# Designing a minibinder against a Roseburia DUF3793 family protein

The target is a DUF3793 family protein from Roseburia.

Target sequence: MSQEVYEMITRLDRERIETHLVVQCAPMISGMKVSNLLNVEKKLAPQMKQVLERSGISYYLLLESEDKATFLVYREDGLKAYLMQDRVCQSMKSFGYESLDLSDVLSRFQKRYADCMEQIAEFPHEMGLLLGYPVEDVEGFIENKGHNYLYAGYWKVYGHVEEKKALFNRYEEARKVLIQLLASGRSVSEMAACYA

Starting binder: MRRRRELERIKDALEKLLDLVEEFGDNDEDYILFAKMKLEMIKSLTDDEEIREALAEIIENATNVEELKEGIRKAIRLVEELIEE

Here is the predicted structure of the unmutated complex.
């Protein structure tokens, strides 16, 4: 997140529930990523679910703590299509996913996520695939244990550096646009419909 | 003894999280959120208000990996001091 974007965020109304959705999930809302993680105060989760439903955004509960809930938020058709790409599908199977039906994938991921959070299991690296990161960068990260990357922006890049730099610039511009729309009073539902 | 074992478990969990965060990209907002949820889970292991406040500050305020790492290191030092009391 650039200093410019950070400063824009500090001026937003933090009491407005949609502020938290835009700040955490701008890439998914703008259609540039299939999914994002969303942390929300547990007491506000019912209200957040209503916002997501009105906006046509799918969600899946991964874990609740004492005070917070984590959801995977996603565009359903986009995530399904992403998982059916040959290289993504093969990588998911290497993590032990036999069925790539979305319901089965999300249920298995929820358990692996929770086991990691409870310190029973290792980090679930397939999370990068479910978040829509490029397979080459997910696999490169695992193989190199986060070292030997060619470039680091929103994630560590292991190939096609100029393409990823351009993508990171598009992420930054999309974030600025959504923050400006939010500040002008637009709803997430209006934003999501614009990029649908 | 029971409190000391609890504090050592919290310290171990924070150290493992720090190791993981060392691998993250600086601007990977999804993975920063992942780490913050880990901190929520660690916070739930204790009633010690100093530890809970230190973790809550990281969760609410860290905006990048360096701030996250520095907050976690500070929390580890706090727990070490409490173990030695």
């Amino acid at each position: 997140m650039s200093q410019e974007v950070y400063e824009m965020i500090t001026r937003l109304d933090r009491e407005r529930i949609e502020t938290h959705l835009v700040v955490q999930c701008a890439p998914m809302i703008s259609g540039m990523k299939v999914s994002n993680l969303l942390n929300v105060e547990k007491k506000l989760a019912p209200q957040m679910k209503q916002v997501l439903e009105r906006s046509g955004i799918s969600y899946y509960l991964l874990l609740e703590s004492e005070d917070k809930a984590t959801f995977l938020v996603y565009r359903e058709d986009g995530l399904k299509a992403y998982l059916m790409q040959d290289r993504v599908c093969q990588s998911m199977k290497s993590f032990g996913y036999e069925s790539l039906d979305l319901s089965d994938v999300l249920s298995r991921f929820q358990k692996r996520y929770a086991d990691c959070m409870e310190q029973i299991a290792e980090f679930p690296h397939e999370m990068g695939l479910l978040l829509g990161y490029p397979v080459e960068d997910v696999e490169g990260f695992i193989e190199n244990k986060g070292h030997n990357y060619l470039y680091a922006g929103y994630w560590k890049v292991y190939g096609h550096v100029e393409e990823k730099k351009a993508l990171f610039n598009r992420y930054e511009e999309a974030r600025k646009v959504l923050i400006q729309l939010l500040a002008s009073g637009r709803s997430v539902s209006e934003m999501a419909a614009c990029y649908a | 003894m029971r409190r000391r074992r609890e504090l050592e478990r919290i310290k171990d969990a924070l150290e493992k999280l720090l190791d993981l965060v060392e691998e993250f990209g600086d601007n990977d907002e999804d993975y920063i959120l992942f780490a913050k949820m880990k901190l929520e889970m660690i916070k739930s292991l204790t009633d010690d208000e100093e530890i809970r406040e230190a973790l809550a500050e990281i969760i609410e305020n860290a905006t990048n990996v360096e701030e996250l790492k520095e907050g976690i290191r500070k929390a580890i030092r706090l727990v070490e001091e409490l173990i030695e009391e």

Every structure and outcome here comes from computation, and none has been measured.

## The start of helix 2

Problem 1. Binder Y31 lies against target F123, M127, L131 and Y133 and hydrogen-bonds to the backbone of G128. What is the binding verdict on Y31K?

Solution. Unfavorable: predicted binding is much weaker than for the parent, meaning the best design so far. Of those partners, lysine keeps only F123. A flexible, charged chain is probably a poor replacement for a ring in this hydrophobic pocket. Y31 stays.

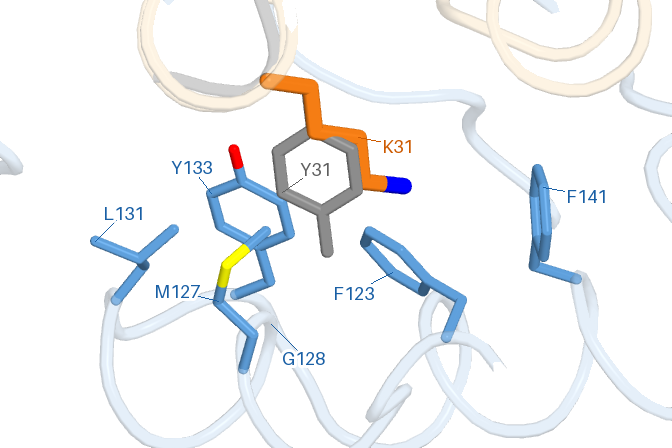
Y31K, with the old side chain in gray, the new one in orange, and target residues including F123, M127, L131 and Y133 in blue. The close-ups each come from a single predicted structure, whose polar contacts are dashed; the text follows the consensus of the predictions, so the two can differ.

Problem 2. Binder D30 forms a salt bridge with target K33, hydrogen-bonds to N36, Y133 and the L37 backbone, and touches L37 and L131. What would you expect D30L to do to binding?

Solution. Weaken it, according to the prediction, so D30 stays. Leucine reaches target F123 and M127 but gives up the salt bridge and hydrogen bonds, which seem to be worth more than the added nonpolar contact.

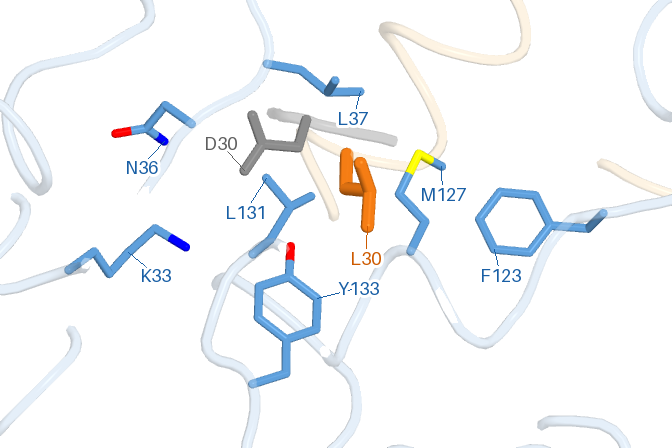
D30L among target K33, N36, L37, F123, M127 and Y133.

## Further along helix 2

Problem 3. Binder M37 rests against target L63, E64, S65, K68 and M117. Compared with the parent, does M37F improve binding?

Solution. Yes, predicted binding improves, and this design becomes the parent. Phenylalanine keeps those neighbors and adds target N39, A69 and T70. Its broad, rigid ring likely covers this surface more fully than methionine does.

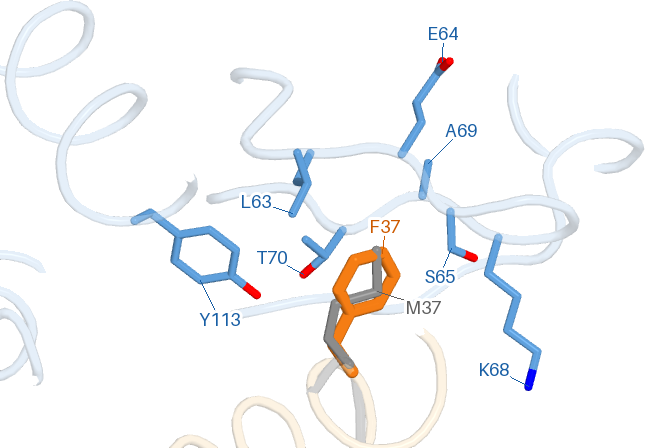
M37F beside target L63, E64, S65, K68, A69 and T70.

Problem 4. Binder M41 contacts target L63, S65 and M117. With M41V, is binding tightened or loosened?

Solution. Seemingly neither, as modelled, and the parent stands. The shorter valine reaches only M117, while binder K43 gains a salt bridge with target D67. Methionine's extra reach may be dispensable, or its loss may be offset.

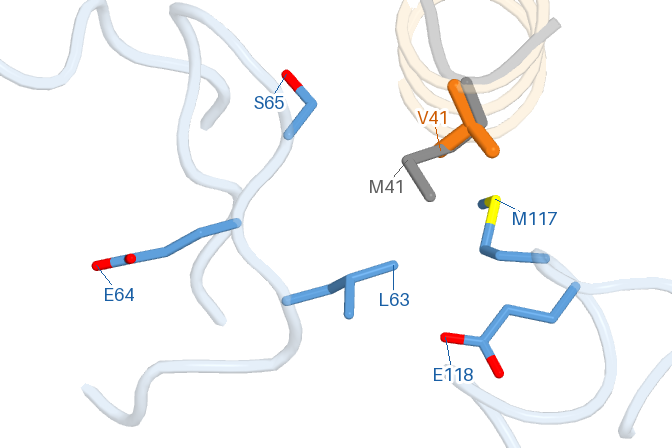
M41V near target L63, S65 and M117.

Problem 5. Binder L45 makes no lasting contact with the target. What is the verdict on L45K?

Solution. Indifferent: predicted binding shows no real change, and L45 remains. Lysine forms a salt bridge with target E118, but such a pair at the rim may gain little over leaving both charges in water.

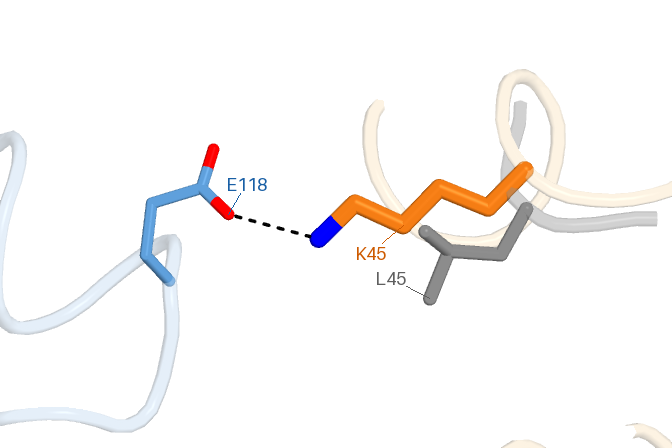
L45K with target E118.

## Helices 1 and 2 and the loop between them

Problem 6. Binder F34 nestles among target Y113, M117, F123 and M127. Binder E22, in helix 1, grazes target K156, and binder K36 grazes target N39. What would you expect from E22Y, F34L and K36Y together?

Solution. Much weaker binding is predicted, and the parent is kept. L34 loses target F123, Y22 finds no stable partner, and Y36 still only skims N39. Losing the ring at position 34 is a plausible cause, though this step cannot separate the substitutions.

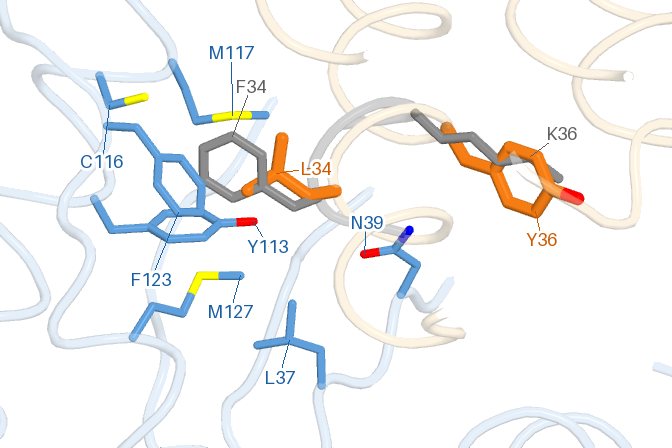
F34L and K36Y with target N39, Y113, M117, F123 and M127.

Problem 7. In the parent, loop residue N27 hydrogen-bonds to the backbone of target M1, and its own backbone bonds to that of target G153. Does N27D improve binding?

Solution. No, computed binding is on a par, so the parent stands. Aspartate loses the M1 bond, which apparently matters little. It keeps the G153 bond, which needs no particular side chain.

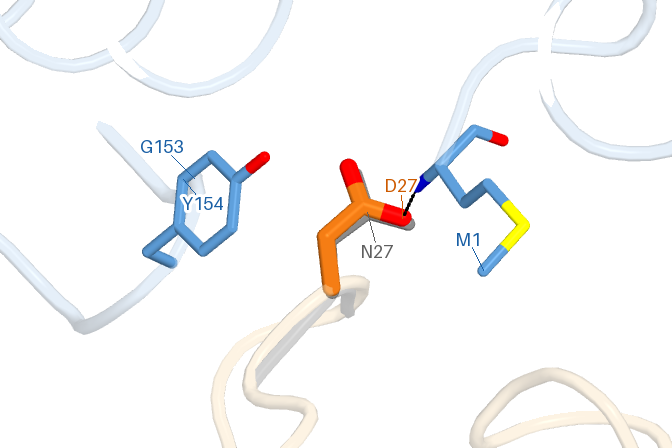
N27D near target M1, G153 and Y154.

Problem 8. Binder E40, in helix 2, lies along target K68 and forms a salt bridge with it. Does E40W tighten or loosen binding?

Solution. It loosens binding greatly, by the prediction, and is dropped. Tryptophan touches K68 without pairing with its charge, and binder F37 loses contact with target E64 and S65. Besides removing a charge, the bulky ring may disturb the seating of F37.

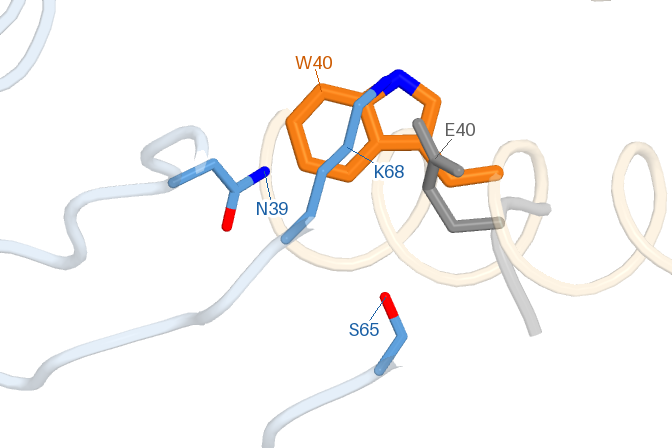
E40W beside target N39, S65 and K68.

Problem 9. E40D shortens the same partner of target K68 while keeping its charge. What is the verdict?

Solution. Indifferent: modelled binding is about the same, and E40 stays. Aspartate still touches K68 and trades the salt bridge for a hydrogen bond to target S65. The bridge thus seems replaceable, suggesting that tryptophan suffers from its bulk or from lacking any polar bond here.

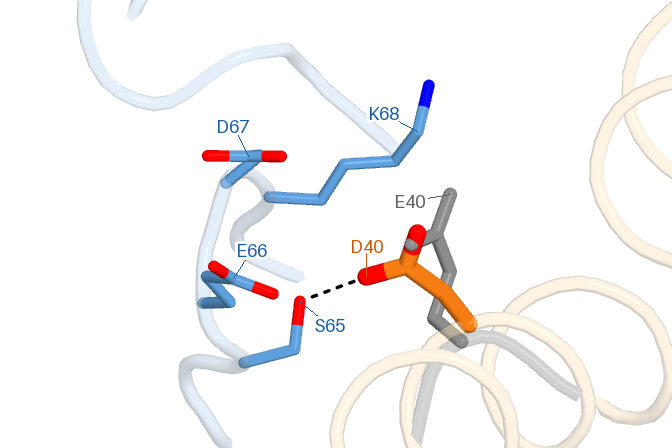
E40D beside target S65, E66, D67 and K68.

## The center of the interface and its rim

Problem 10. Binder K16 and E22 brush target Q119 and K156 respectively, while binder F34 sits against target Y113, M117, F123 and M127. What should K16G, E22L and F34I do to binding?

Solution. They are predicted to weaken it greatly, and none is kept. I34 gains target L37 but loses F123. G16 still brushes Q119, and a backbone hydrogen bond to K156 passes from binder E23 to L22. The lost F123 contact echoes step 6, but both steps also replace E22, and glycine may destabilize helix 1.

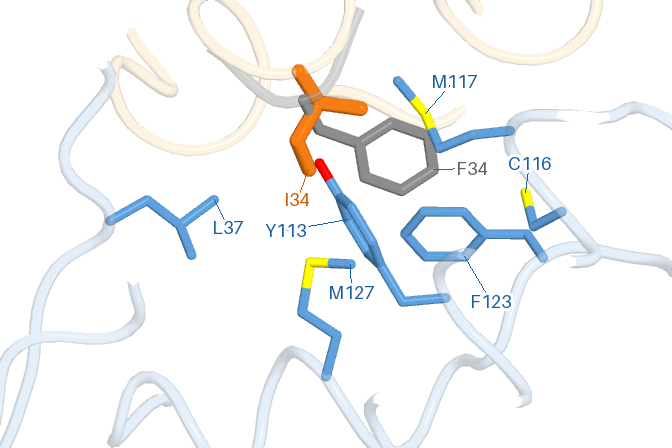
F34I among target L37, Y113, M117, F123 and M127.

Problem 11. Binder N27 bonds to the backbones of target M1 and G153, whereas binder E49 and E57, in helix 3, have no regular target partners. Do N27D, E49P and E57S improve on the parent?

Solution. No, predicted binding is comparable, and the parent remains. D27 keeps both bonds this time, and P49 and S57 do not engage the target. An essentially unchanged interface fits the result.

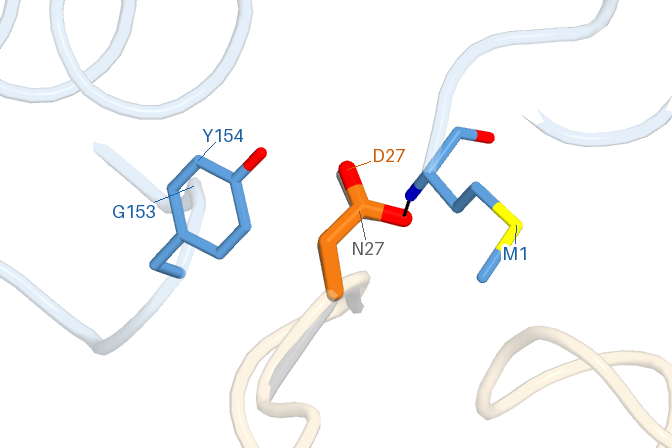
N27D with target M1, G153 and Y154.

Problem 12. Binder K16 only just reaches target Q119. With K16R, is binding tightened or loosened?

Solution. Neither, by the look of the prediction, so K16 stays. Arginine's contact with Q119 is equally faint. Binder E60 gains a salt bridge with target R14, and binder D28 a backbone hydrogen bond with target Y154. The contacts do not explain why these bring no benefit.

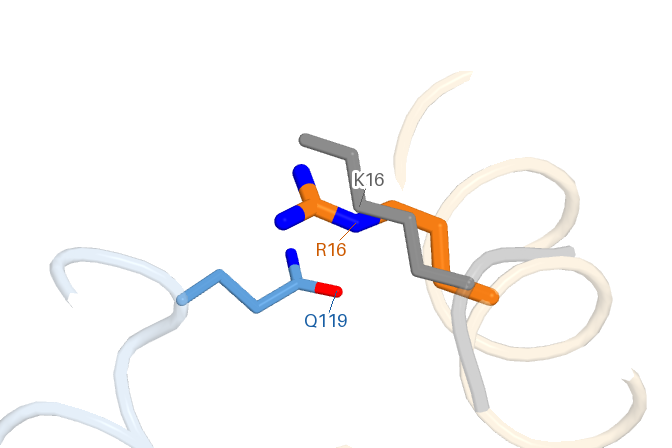
K16R near target Q119.

Problem 13. Binder D30 bonds to target K33, N36 and the L37 backbone. Binder L33 touches target Q24, L37 and N39, with a backbone hydrogen bond to N39, and binder F34 occupies the patch around target F123. What is the verdict on D30N, L33M and F34L?

Solution. Unfavorable: predicted binding is far weaker, and the parent is kept. The binder cannot be placed reliably on the target, so there are no new contacts to interpret. Losing both the charge at 30 and the ring at 34 would fit earlier steps, but no single substitution can be blamed.

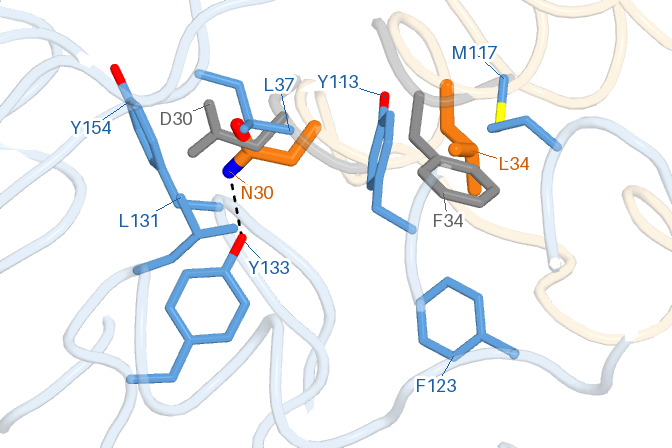
D30N and F34L with target L37, Y113, M117, F123, L131 and Y133.

## Helix 2 and the loop leading into it

Problem 14. Binder E29 forms a salt bridge with target R175. What would you expect E29T to do to binding, if anything?

Solution. Probably nothing: computed binding is about level, and E29 stays. Threonine makes only glancing contact with target Q24, Y154 and R175, so the salt bridge appears to contribute little.

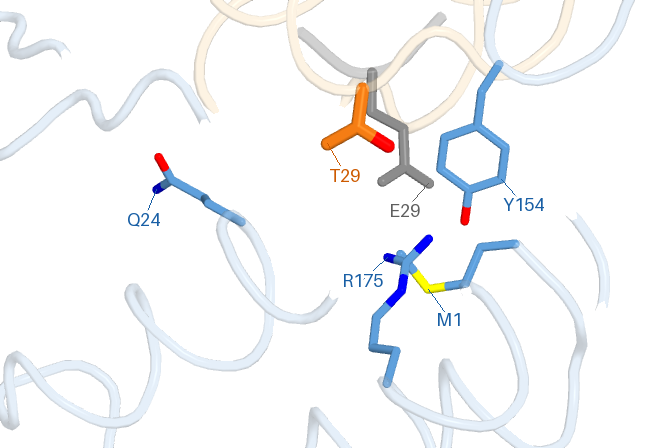
E29T near target Q24, Y154 and R175.

Problem 15. Binder L33 leans on target Q24, L37 and N39, and its backbone bonds to N39. Does the L33T version bind better than the parent?

Solution. No, predicted binding is on a par, and L33 stays. Threonine exchanges target Q24 for target L38 and keeps the rest, including the backbone bond. That bond may matter more here than side-chain size.

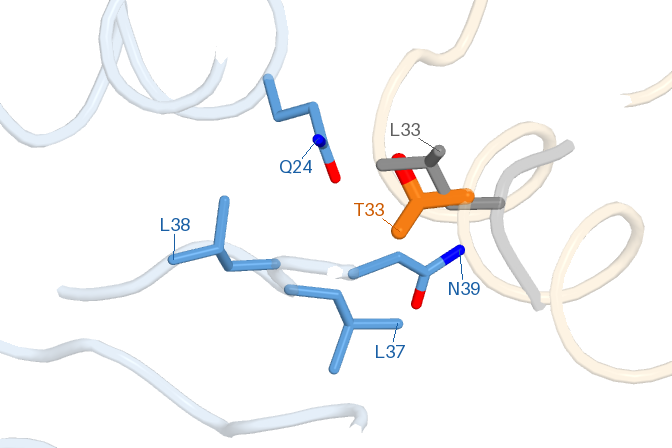
L33T beside target Q24, L37, L38 and N39.

Problem 16. In the binder's loop, G25 skims target A152 and K156, and N27 bonds to target M1 and G153. Binder M41 contacts target L63, S65 and M117. With G25A, N27D and M41V, is binding tightened or loosened?

Solution. Tightened, according to the prediction, and all three substitutions are kept. A25 settles against target W155, and neighboring binder F24 meets target F123. D27 retains only its M1 bond, and V41 only its M117 contact. Since N27D and M41V each change little alone, G25A is the likeliest contributor, perhaps by adding a methyl contact and stiffening the loop. It is never tested alone, however, so a joint effect remains possible.

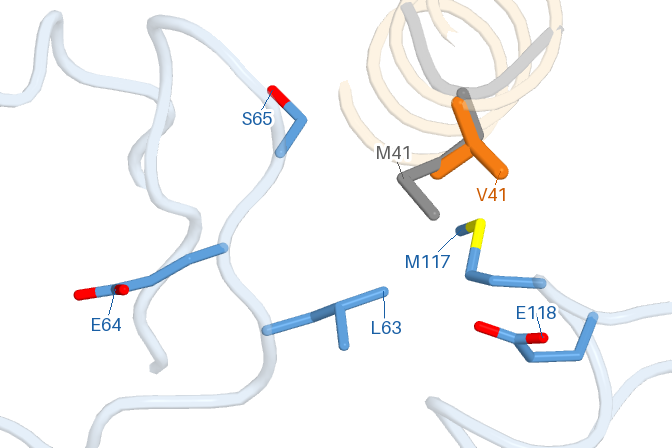
M41V with target L63, S65 and M117.

## The whole interface

The best design comes from step 16 and carries G25A, N27D, M37F and M41V. It is predicted to bind far better than the starting binder, and its interface is modelled with confidence.

Final binder: MRRRRELERIKDALEKLLDLVEEFADDDEDYILFAKFKLEVIKSLTDDEEIREALAEIIENATNVEELKEGIRKAIRLVEELIEE

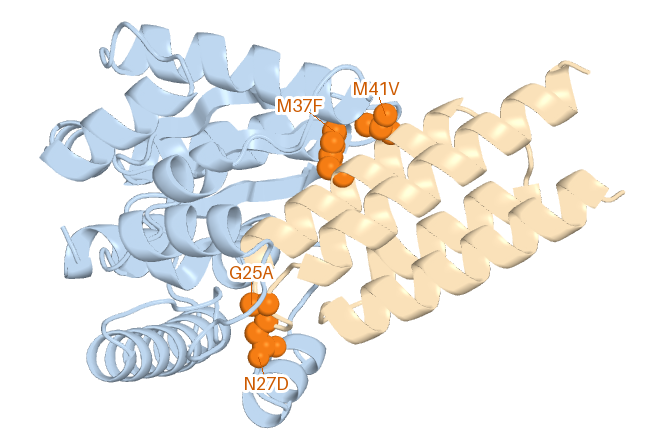
The final complex, with the target in pale blue, the binder in pale orange, and side chains that differ from the start as orange spheres.

The predictions favor an aromatic face on binder helix 2. Tyrosine at 31 suits the pocket formed by target F123, M127, L131 and Y133, and phenylalanine at 37 suits the surface around target L63, K68 and T70. Phenylalanine at 34 also looks worth keeping, although that evidence comes only from combined substitutions.

Beside these rings, the predictions favor aspartate at binder position 30, facing target K33 and N36, and either acidic residue at 40, beside target K68. Alanine at 25, against target W155, probably helps. Binder positions 27, 29, 33, 41 and 45 tolerate the single substitutions tried, as does 16 with arginine, and adding or removing a peripheral salt bridge makes little computed difference.

For stronger predicted binding, avoid lysine at 31, leucine at 30 and tryptophan at 40, and be wary of exchanging the ring at 34 for an aliphatic side chain.